# Shaping a nanobody against ZapC

A charged glutamate sits on a helix of ZapC, a cell division protein from Gammaproteobacteria, with greasy side chains and a short strand nearby. The binder aimed at this site is a 112-residue nanobody.

Target sequence: MLRPSERWYWTYCPTKDRLLLDISDDAQFCSPFAASQLISQPVQQALSMAEAEMFWAIDDSLQLLALPPTVRLEICLTALSSAFVLPQGHKSWYFQAYSEYSPKAFELVRLHGSNSQYALVVATEGQSSSCLLLGEVDTLAGKTLPRLHLLRLLNNRLLPLQQGAQYRQSA

Starting nanobody: EVQLVESGGGLVQAGGSLRLSCVASGIDIKGNELAWYRQPPGNERDWVATILIYLTSYADSVKGRFTVSRDNAKNTLYLQMNSLEPEDTATYYCWDHDDDIWGQGTLVTVSS

Co-folded model of the target and the binder:
């Protein structure tokens, strides 16, 4: 798998209207985020040491899923790109409620809409977390969300990977 | 029923361009890991390019000249080939890694 490097650059591309990561000569990452969704529009901003540390922490968590190296790379880069995204309102009514717990950043969790799916916690803020879907999920609102969709959820919608929380029925 | 069908191959002069298409039927390729491979005459298949949802990667021999893309609405994978060289002469195959399905191939011949 490619290793994060200071020679990787974040660049907003006006032609594509997308945040890109210019990875050396081996790969290109084109995020789903347009200018209207971004806090700022970087111009050749080198990958930071903090971003490299985040990359490896996420990859460590992903080892539990036995994913191909290219898939792990894409998840890591998508998670890193989420730091450039403007704050979003939460969508907690999409998923079943459980007992509250405090997830750690970069933890894998489970979500239950109409089906069950894994997600990666990319950031935590008080009683909510930003999560990256690791597969397609049918929400309780009748909407289907694709793999690698970013959303914000109250923490009582998240389940730890290894232990089930007590279900909390929605009002 | 389930198949991948490549098209767009042909004869082109060095320096020219071609766009290959790979149309999937019987399966949905949305979100799948898809790839292009090529087999030069008398040789083994060589990897050319891979595309995921947001990530693309290329073999050293084609970087800067070839671009892989997909159109999920048309269930189609593309390979744009620019600045073609005689060594690009090969049969080009598309591969759906998730379903382990190969196309039949399309021949590209680059003349000097």
């Amino acid at each position: 798998m490619l290793r994060p490097s200071e020679r990787w650059y974040w660049t907003y591309c006006p032609t594509k209207d997308r945040l890109l990561l210019d990875i050396s000569d081996d790969a290109q990452f084109c995020s789903p985020f347009a200018a209207s969704q971004l806090i700022s529009q970087p111009v050749q901003q080198a990958l930071s040491m903090a971003e490299a540390e985040m990359f490896w922490a996420i990859d460590d968590s992903l080892q539990l899923l036995a994913l191909p190296p290219t898939v792990r790379l894409e998840i890591c880069l998508t998670a890193l790109s989420s730091a450039f995204v403007l704050p979003q309102g939460h969508k907690s009514w999409y998923f079943q409620a459980y007992s509250e717990y405090s997830p750690k950043a970069f933890e894998l969790v489970r979500l239950h809409g109409s089906n069950s799916q894994y997600a990666l916690v990319v950031a935590t803020e008080g009683q909510s977390s930003s999560c990256l879907l690791l597969g397609e999920v049918d929400t309780l609102a009748g909407k289907t969300l694709p793999r690698l969709h970013l959303l914000r959820l109250l923490n009582n919608r998240l389940l730890p990977l290894q232990q089930g929380a007590q279900y909390r029925q929605s009002a | 029923e389930v198949q991948l069908v490549e098209s767009g191959g042909g004869l082109v002069q060095a320096g020219g361009s071609l766009r290959l298409s790979c149309v999937a039927s019987g399966i949905d390729i949305k979100g799948n890991e898809l790839a292009w491979y090529r087999q030069p005459p008398g040789n083994e298949r060589d990897w050319v390019a891979t595309i995921l949802i947001y990530l693309t990667s290329y073999a050293d021999s084609v970087k800067g000249r070839f671009t892989v893309s997909r159109d999920n609405a048309k269930n189609t994978l593309y390979l744009q080939m620019n600045s073609l060289e005689p060594e690009d002469t090969a049969t080009y195959y598309c591969w759906d890694h998730d379903d382990d399905i190969w196309g039949q191939g399309t021949l590209v011949t680059v003349s000097s």

Structures and outcomes alike are computed from models, not measured. Numbering is sequential along each chain, not an antibody scheme.

The glutamate is target E74. The binder's CDR2 loop lies against it and pairs with the strand around target Q28 to C30. Each variant changes the binder and is compared with the parent sequence, the best design so far.

## 1. Position 31

Q: In CDR1, binder G31 only grazes target R147. What is the predicted effect on binding of G to R at position 31?

A: Positive, so this becomes the parent sequence. R31 rests on target P146 and hydrogen-bonds to the R147 backbone, probably helped by having a side chain to reach with. Binder K30 loses its salt bridge to target E136, E33 its hydrogen bond to T70, and L52 its contact with V71.

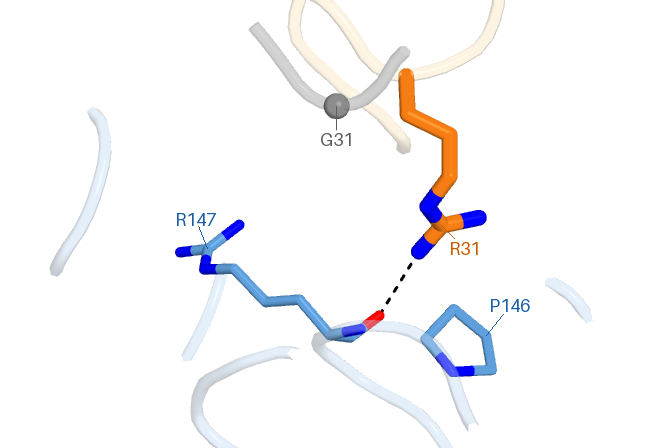
G to R at position 31 beside target P146 and R147, with the old side chain gray, the new one orange and target residues blue. These views use one predicted model apiece and draw its polar contacts as dashes; the text counts only contacts that most of the models share.

## 2. Position 54

Q: Binder Y54, in CDR2, touches target F29, P32, T78 and L148, while its backbone hydrogen-bonds to C30 and E74. Would Y to H at position 54 improve predicted binding?

A: No, it is a large setback. No reliable pose emerges. The smaller, more polar ring may fill this hydrophobic patch too poorly, at least in this parent sequence.

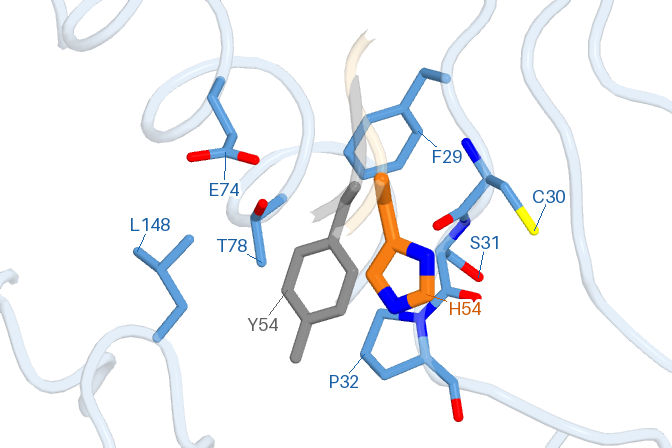
Y to H at position 54, overlaid on the earlier pose near target F29, P32 and L148.

## 3. Position 54

Q: Does Y to A at position 54, removing the ring from that same patch, reduce predicted affinity?

A: Yes, sharply. The binder sits differently, and A54 has no lasting contact. A methyl group is presumably too small to anchor the loop.

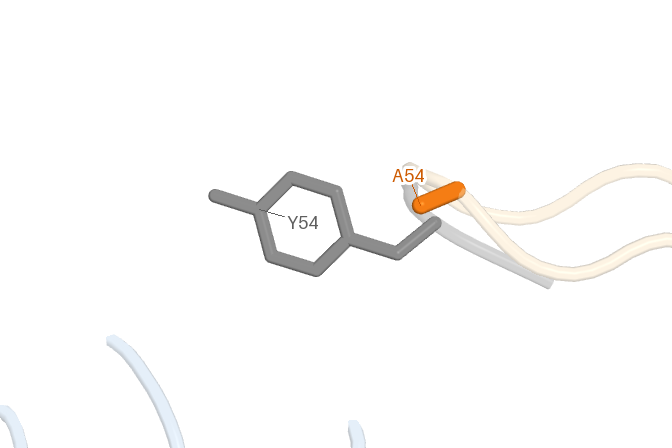
Y to A at position 54, with the old binder overlaid on the new pose and no target residue close enough to draw.

## 4. Positions 53, 55 and 58

Q: Binder I53 and L55 hydrogen-bond through their backbones to target E74, L55 touches F29, L73 and E74, and Y58 pairs with the D26 backbone. Is binding likely to be reinforced by I to R at position 53, L to G at 55 and Y to E at 58?

A: No, it is likely badly undermined, with no dependable pose. Lost leucine packing or charges placed near like charges could be responsible, but the changes cannot be separated.

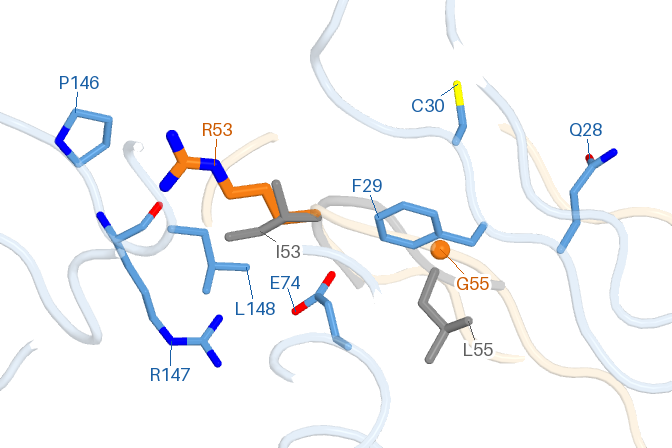
L to G at position 55 and I to R at 53, overlaid on the earlier pose near target F29, E74 and R147.

## 5. Positions 52, 53 and 54

Q: Binder L52 leans on target T70 and E74, I53 bonds to E74, and Y54 covers the F29 patch. What is the predicted effect of L to D at position 52, I to M at 53 and Y to F at 54?

A: Strongly negative, and the pose is uncertain. An aspartate beside target E74 could repel it, though no single change can be blamed.

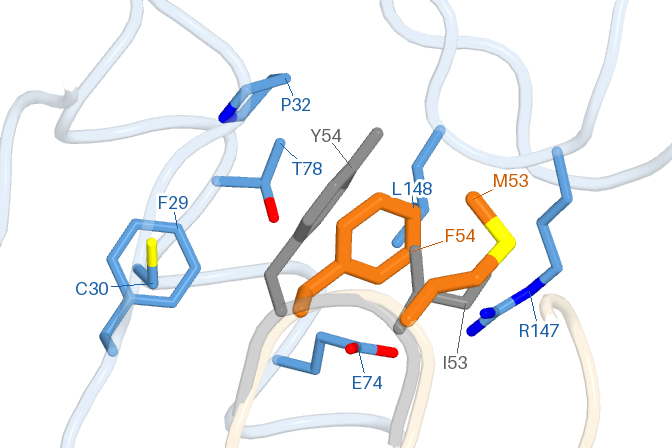
Y to F at position 54 and I to M at 53, overlaid on the earlier pose near target F29, E74 and L148.

## 6. Position 52

Q: Would L to F at position 52, against target T70 and E74, improve predicted binding?

A: No, it is a major setback, leaving no trustworthy pose. A rigid ring may be too bulky this close to the helix.

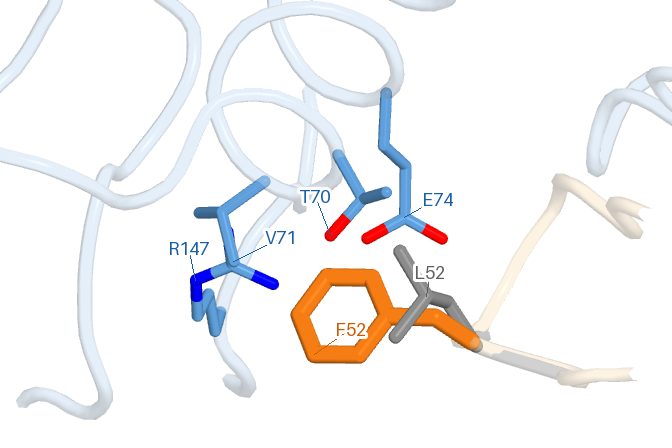
L to F at position 52, overlaid on the earlier pose near target T70, V71 and E74.

## 7. Position 33

Q: Binder E33, in CDR1, now has no consistent target contact. Does E to Y at position 33 reduce predicted affinity?

A: No, it raises it, and the change is kept. Y33 lies against target V71 and R147. Binder L52 regains V71, and I53 gains R147 and L148. The ring probably fills a gap while removing a negative charge near target E74.

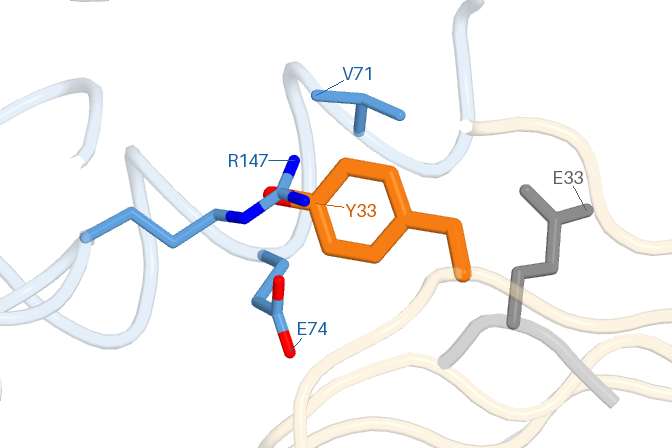
E to Y at position 33 with target V71, E74 and R147.

## 8. Position 55

Q: Binder L55 nestles against target F29, L73 and E74. Is binding likely to be reinforced by L to Q at position 55?

A: No, it is likely severely undermined, and no convincing pose appears. A polar amide seems ill suited to this largely greasy recess.

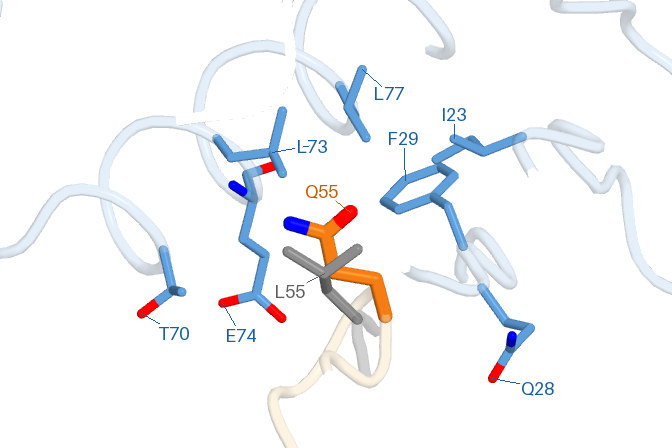
L to Q at position 55, overlaid on the earlier pose near target F29, L73 and E74.

## 9. Position 31

Q: Binder R31 touches target P146 and bonds to the R147 backbone. What is the predicted effect of R to N at position 31?

A: Neutral, so the parent sequence stays. N31 only brushes those residues, suggesting that arginine's contacts are dispensable here and may not fully explain its earlier gain.

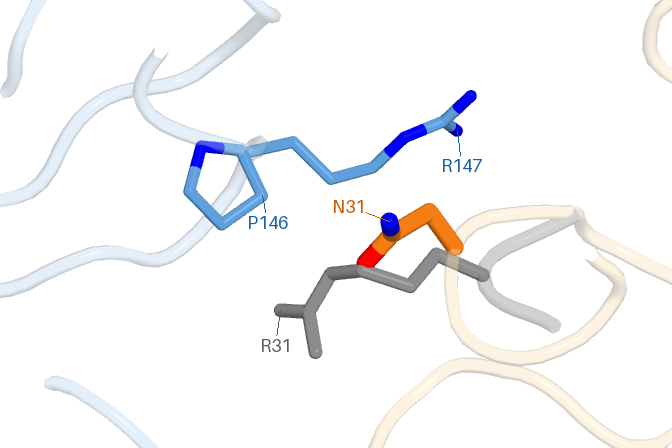
R to N at position 31 with target P146 and R147.

## 10. Position 55

Q: Would L to Y at position 55, in the recess by target F29 and L73, improve predicted binding?

A: No, it is a setback. Y55 keeps L73 and E74 and reaches A27 and T70, but loses F29. Binder Y58 gains packing on target D26, while K63 loses D25 and its D26 salt bridge. The larger ring may nudge the loop out of place.

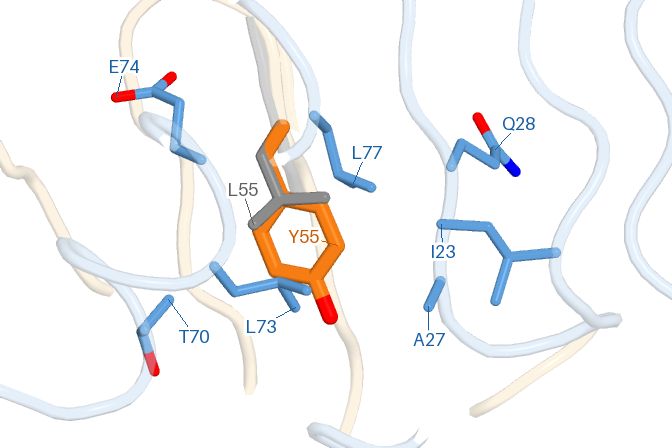
Y replacing L at position 55, with target A27, T70, L73 and E74.

## 11. Positions 53, 57 and 98

Q: Binder I53 touches target R147 and L148, S57 skims D26, A27 and T70, and D98 in CDR3 forms a salt bridge with R147. Does combining I to T at position 53, S to D at 57 and D to F at 98 reduce predicted affinity?

A: Yes, greatly, with no credible pose. Less hydrophobic packing, an acid near target D26 and the missing salt bridge could each contribute.

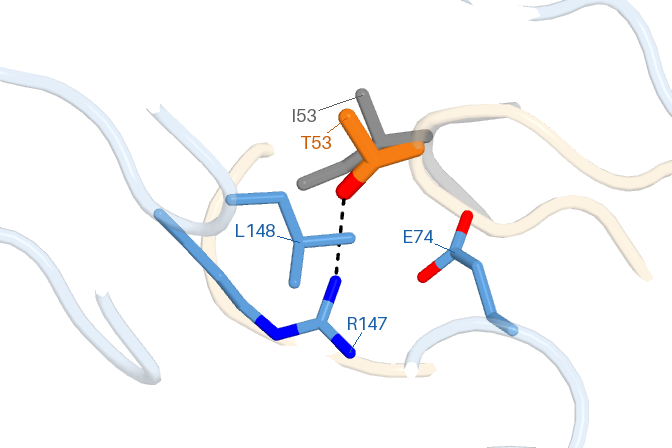
I to T at position 53 with target E74, R147 and L148.

## 12. Positions 33, 52 and 54

Q: Binder Y33 touches target V71 and R147, L52 the helix, and Y54 the F29 patch. Is binding likely to be reinforced by Y to W at position 33, L to I at 52 and Y to G at 54?

A: No, it is likely undermined. In an altered pose, W33 meets target E74, I52 meets F29 and T70, and G54 holds nothing steadily. The shift echoes the alanine variant at 54, though that position is not isolated here.

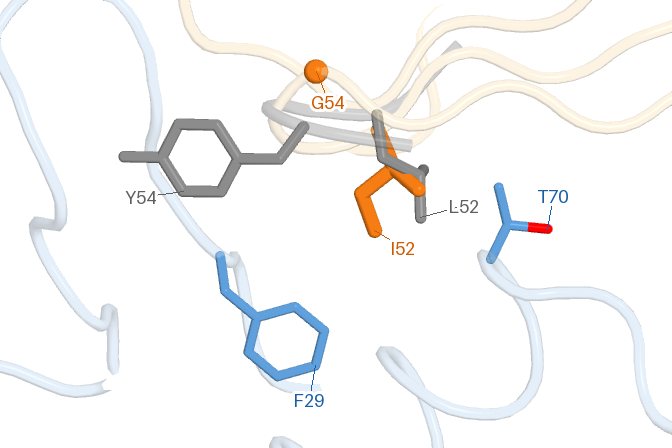
Y to G at position 54 and L to I at 52, with the old binder overlaid on the new pose near target F29 and T70.

## 13. Position 53

Q: What is the predicted effect of I to S at position 53, whose side chain rests on target R147 and L148?

A: Negative. S53 keeps the backbone bond to target E74 but loses both packing contacts. Binder R31 lets go of P146 and R147, and Y54 trades T78 for E74. Isoleucine's hydrophobic bulk probably steadies this region.

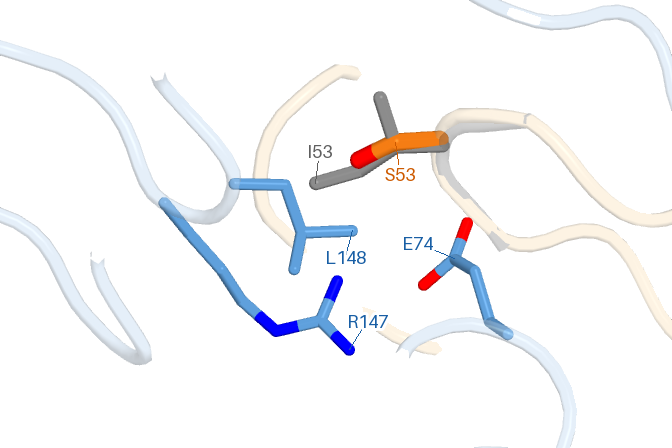
I to S at position 53 with target E74, R147 and L148.

## 14. Positions 31, 54 and 97

Q: Binder R31 touches target P146 and R147, Y54 covers the F29 patch, and H97 in CDR3 grazes P68. Would R to N at position 31, Y to H at 54 and H to M at 97 improve predicted binding?

A: Yes, an improvement, and all three carry forward. N31 makes only glancing contact and M97 none that persists. H54 touches target F29, P32, E74 and L148, keeps the backbone bonds and adds a hydrogen bond to the C30 backbone.

Histidine fared far worse in variant 2. Binder Y33, acquired since, may now support the loop, but no single change can take the credit.

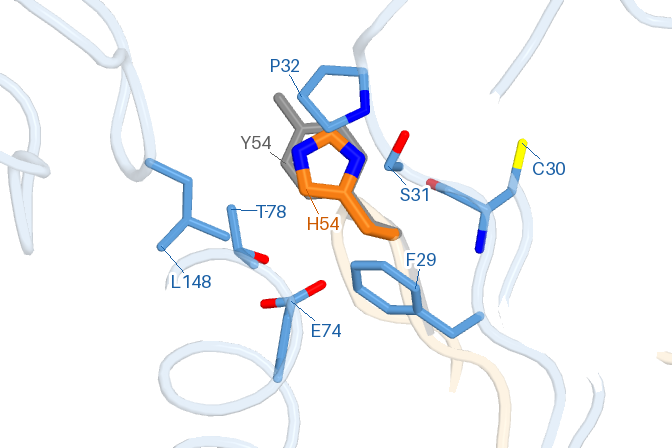
Y to H at position 54 with target F29, C30, P32, E74 and L148.

## 15. Position 53

Q: Binder I53 still rests on target R147 and L148. Does I to T at position 53, on its own, reduce predicted affinity?

A: Yes, steeply, and no reliable pose remains. As with serine, a small polar group probably cannot replace the packing. The contacts do not explain why threonine costs more.

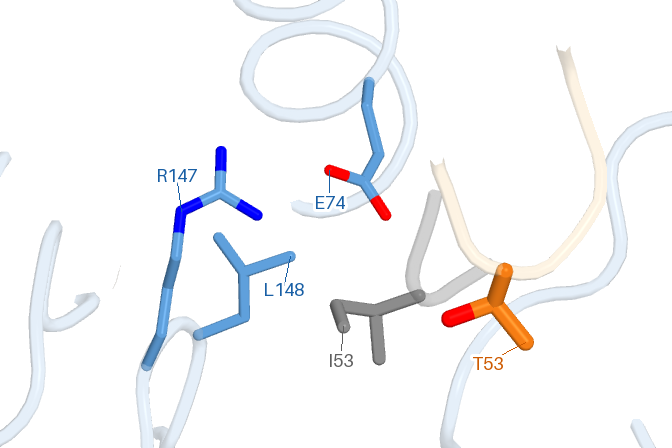
I to T at position 53 beside target E74, R147 and L148.

## 16. Position 32

Q: Binder N32, in CDR1, has no regular target contact. Is binding likely to be reinforced by N to S at position 32?

A: No, it is likely left as is, and the change is dropped. S32 also stays clear of the target, which probably explains the indifference.

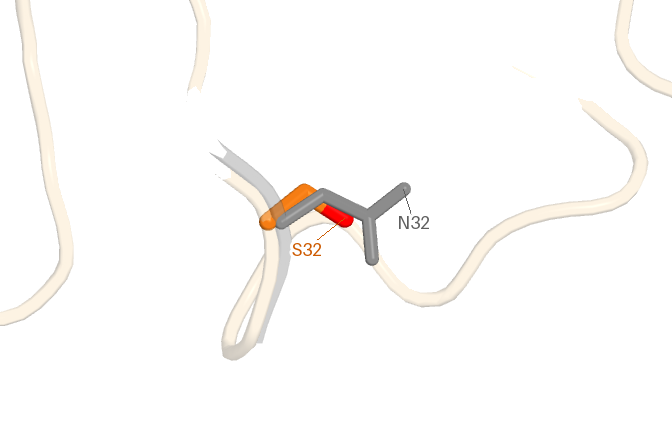
N to S at position 32, with no target residue near enough to draw.

## 17. Positions 28, 57 and 99

Q: Binder D28 and D99 make no stable contact, and S57 skims target D26, A27 and T70. What is the predicted effect of D to P at position 28, S to I at 57 and D to S at 99?

A: Neutral, so the parent sequence stands. Positions 28 and 99 remain uninvolved. I57 gains packing on target T70 and binder Y58 on D26, while binder L52 loses V71 and K63 loses D25 and its D26 salt bridge. Gains and losses may cancel.

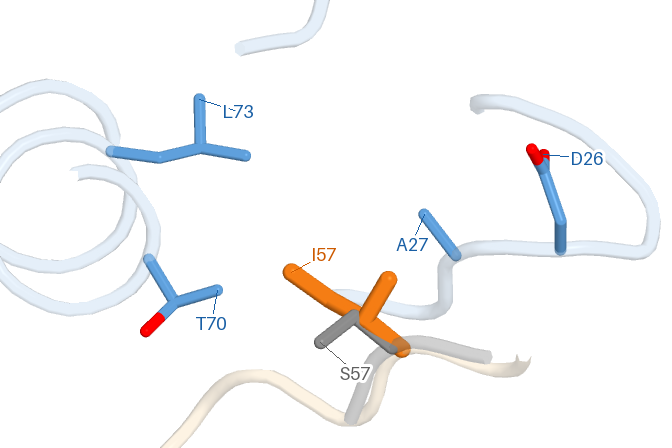
S to I at position 57 with target D26, A27, T70 and L73.

## What does ZapC want from a binder?

Variant 14 is the best overall, predicted to bind far better than the start and with a confidently modelled interface. It carries G to N at position 31, E to Y at 33, Y to H at 54 and H to M at 97.

Final nanobody: EVQLVESGGGLVQAGGSLRLSCVASGIDIKNNYLAWYRQPPGNERDWVATILIHLTSYADSVKGRFTVSRDNAKNTLYLQMNSLEPEDTATYYCWDMDDDIWGQGTLVTVSS

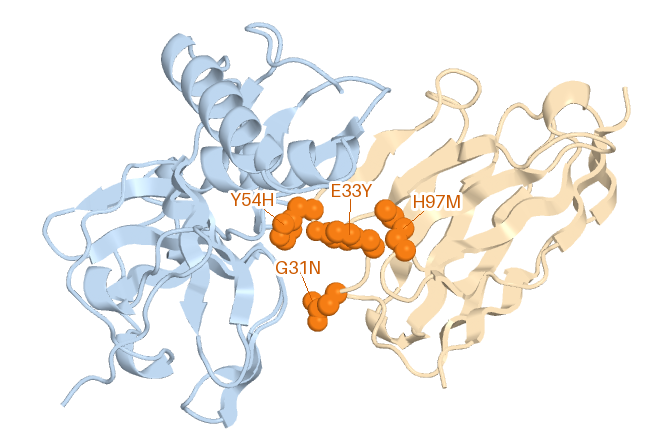
The final complex, with the target pale blue, the binder pale orange and side chains that differ from the start as orange spheres.

The predictions favor an interface carried by CDR2. The backbones of binder residues 53 to 55 hydrogen-bond to target E74, while those of 54, 56 and 58 pair with target C30, Q28 and D26. Leucine suits position 52 against the helix, isoleucine suits 53 against target R147 and L148, and leucine suits 55 beside target F29 and L73. Position 54 appears to need a ring: tyrosine, or histidine in the final sequence's context.

Binder Y33 supports this core, touching target V71 and R147 and, in the final model, hydrogen-bonding to E74. Binder K63 and D98 form salt bridges with target D26 and R147, though neither is tested alone. Position 31 accepts arginine or asparagine, and 32 tolerates serine.

The predictions argue against aromatic bulk at 52 or 55, glutamine at 55, small polar residues at 53, and stripping the ring from 54.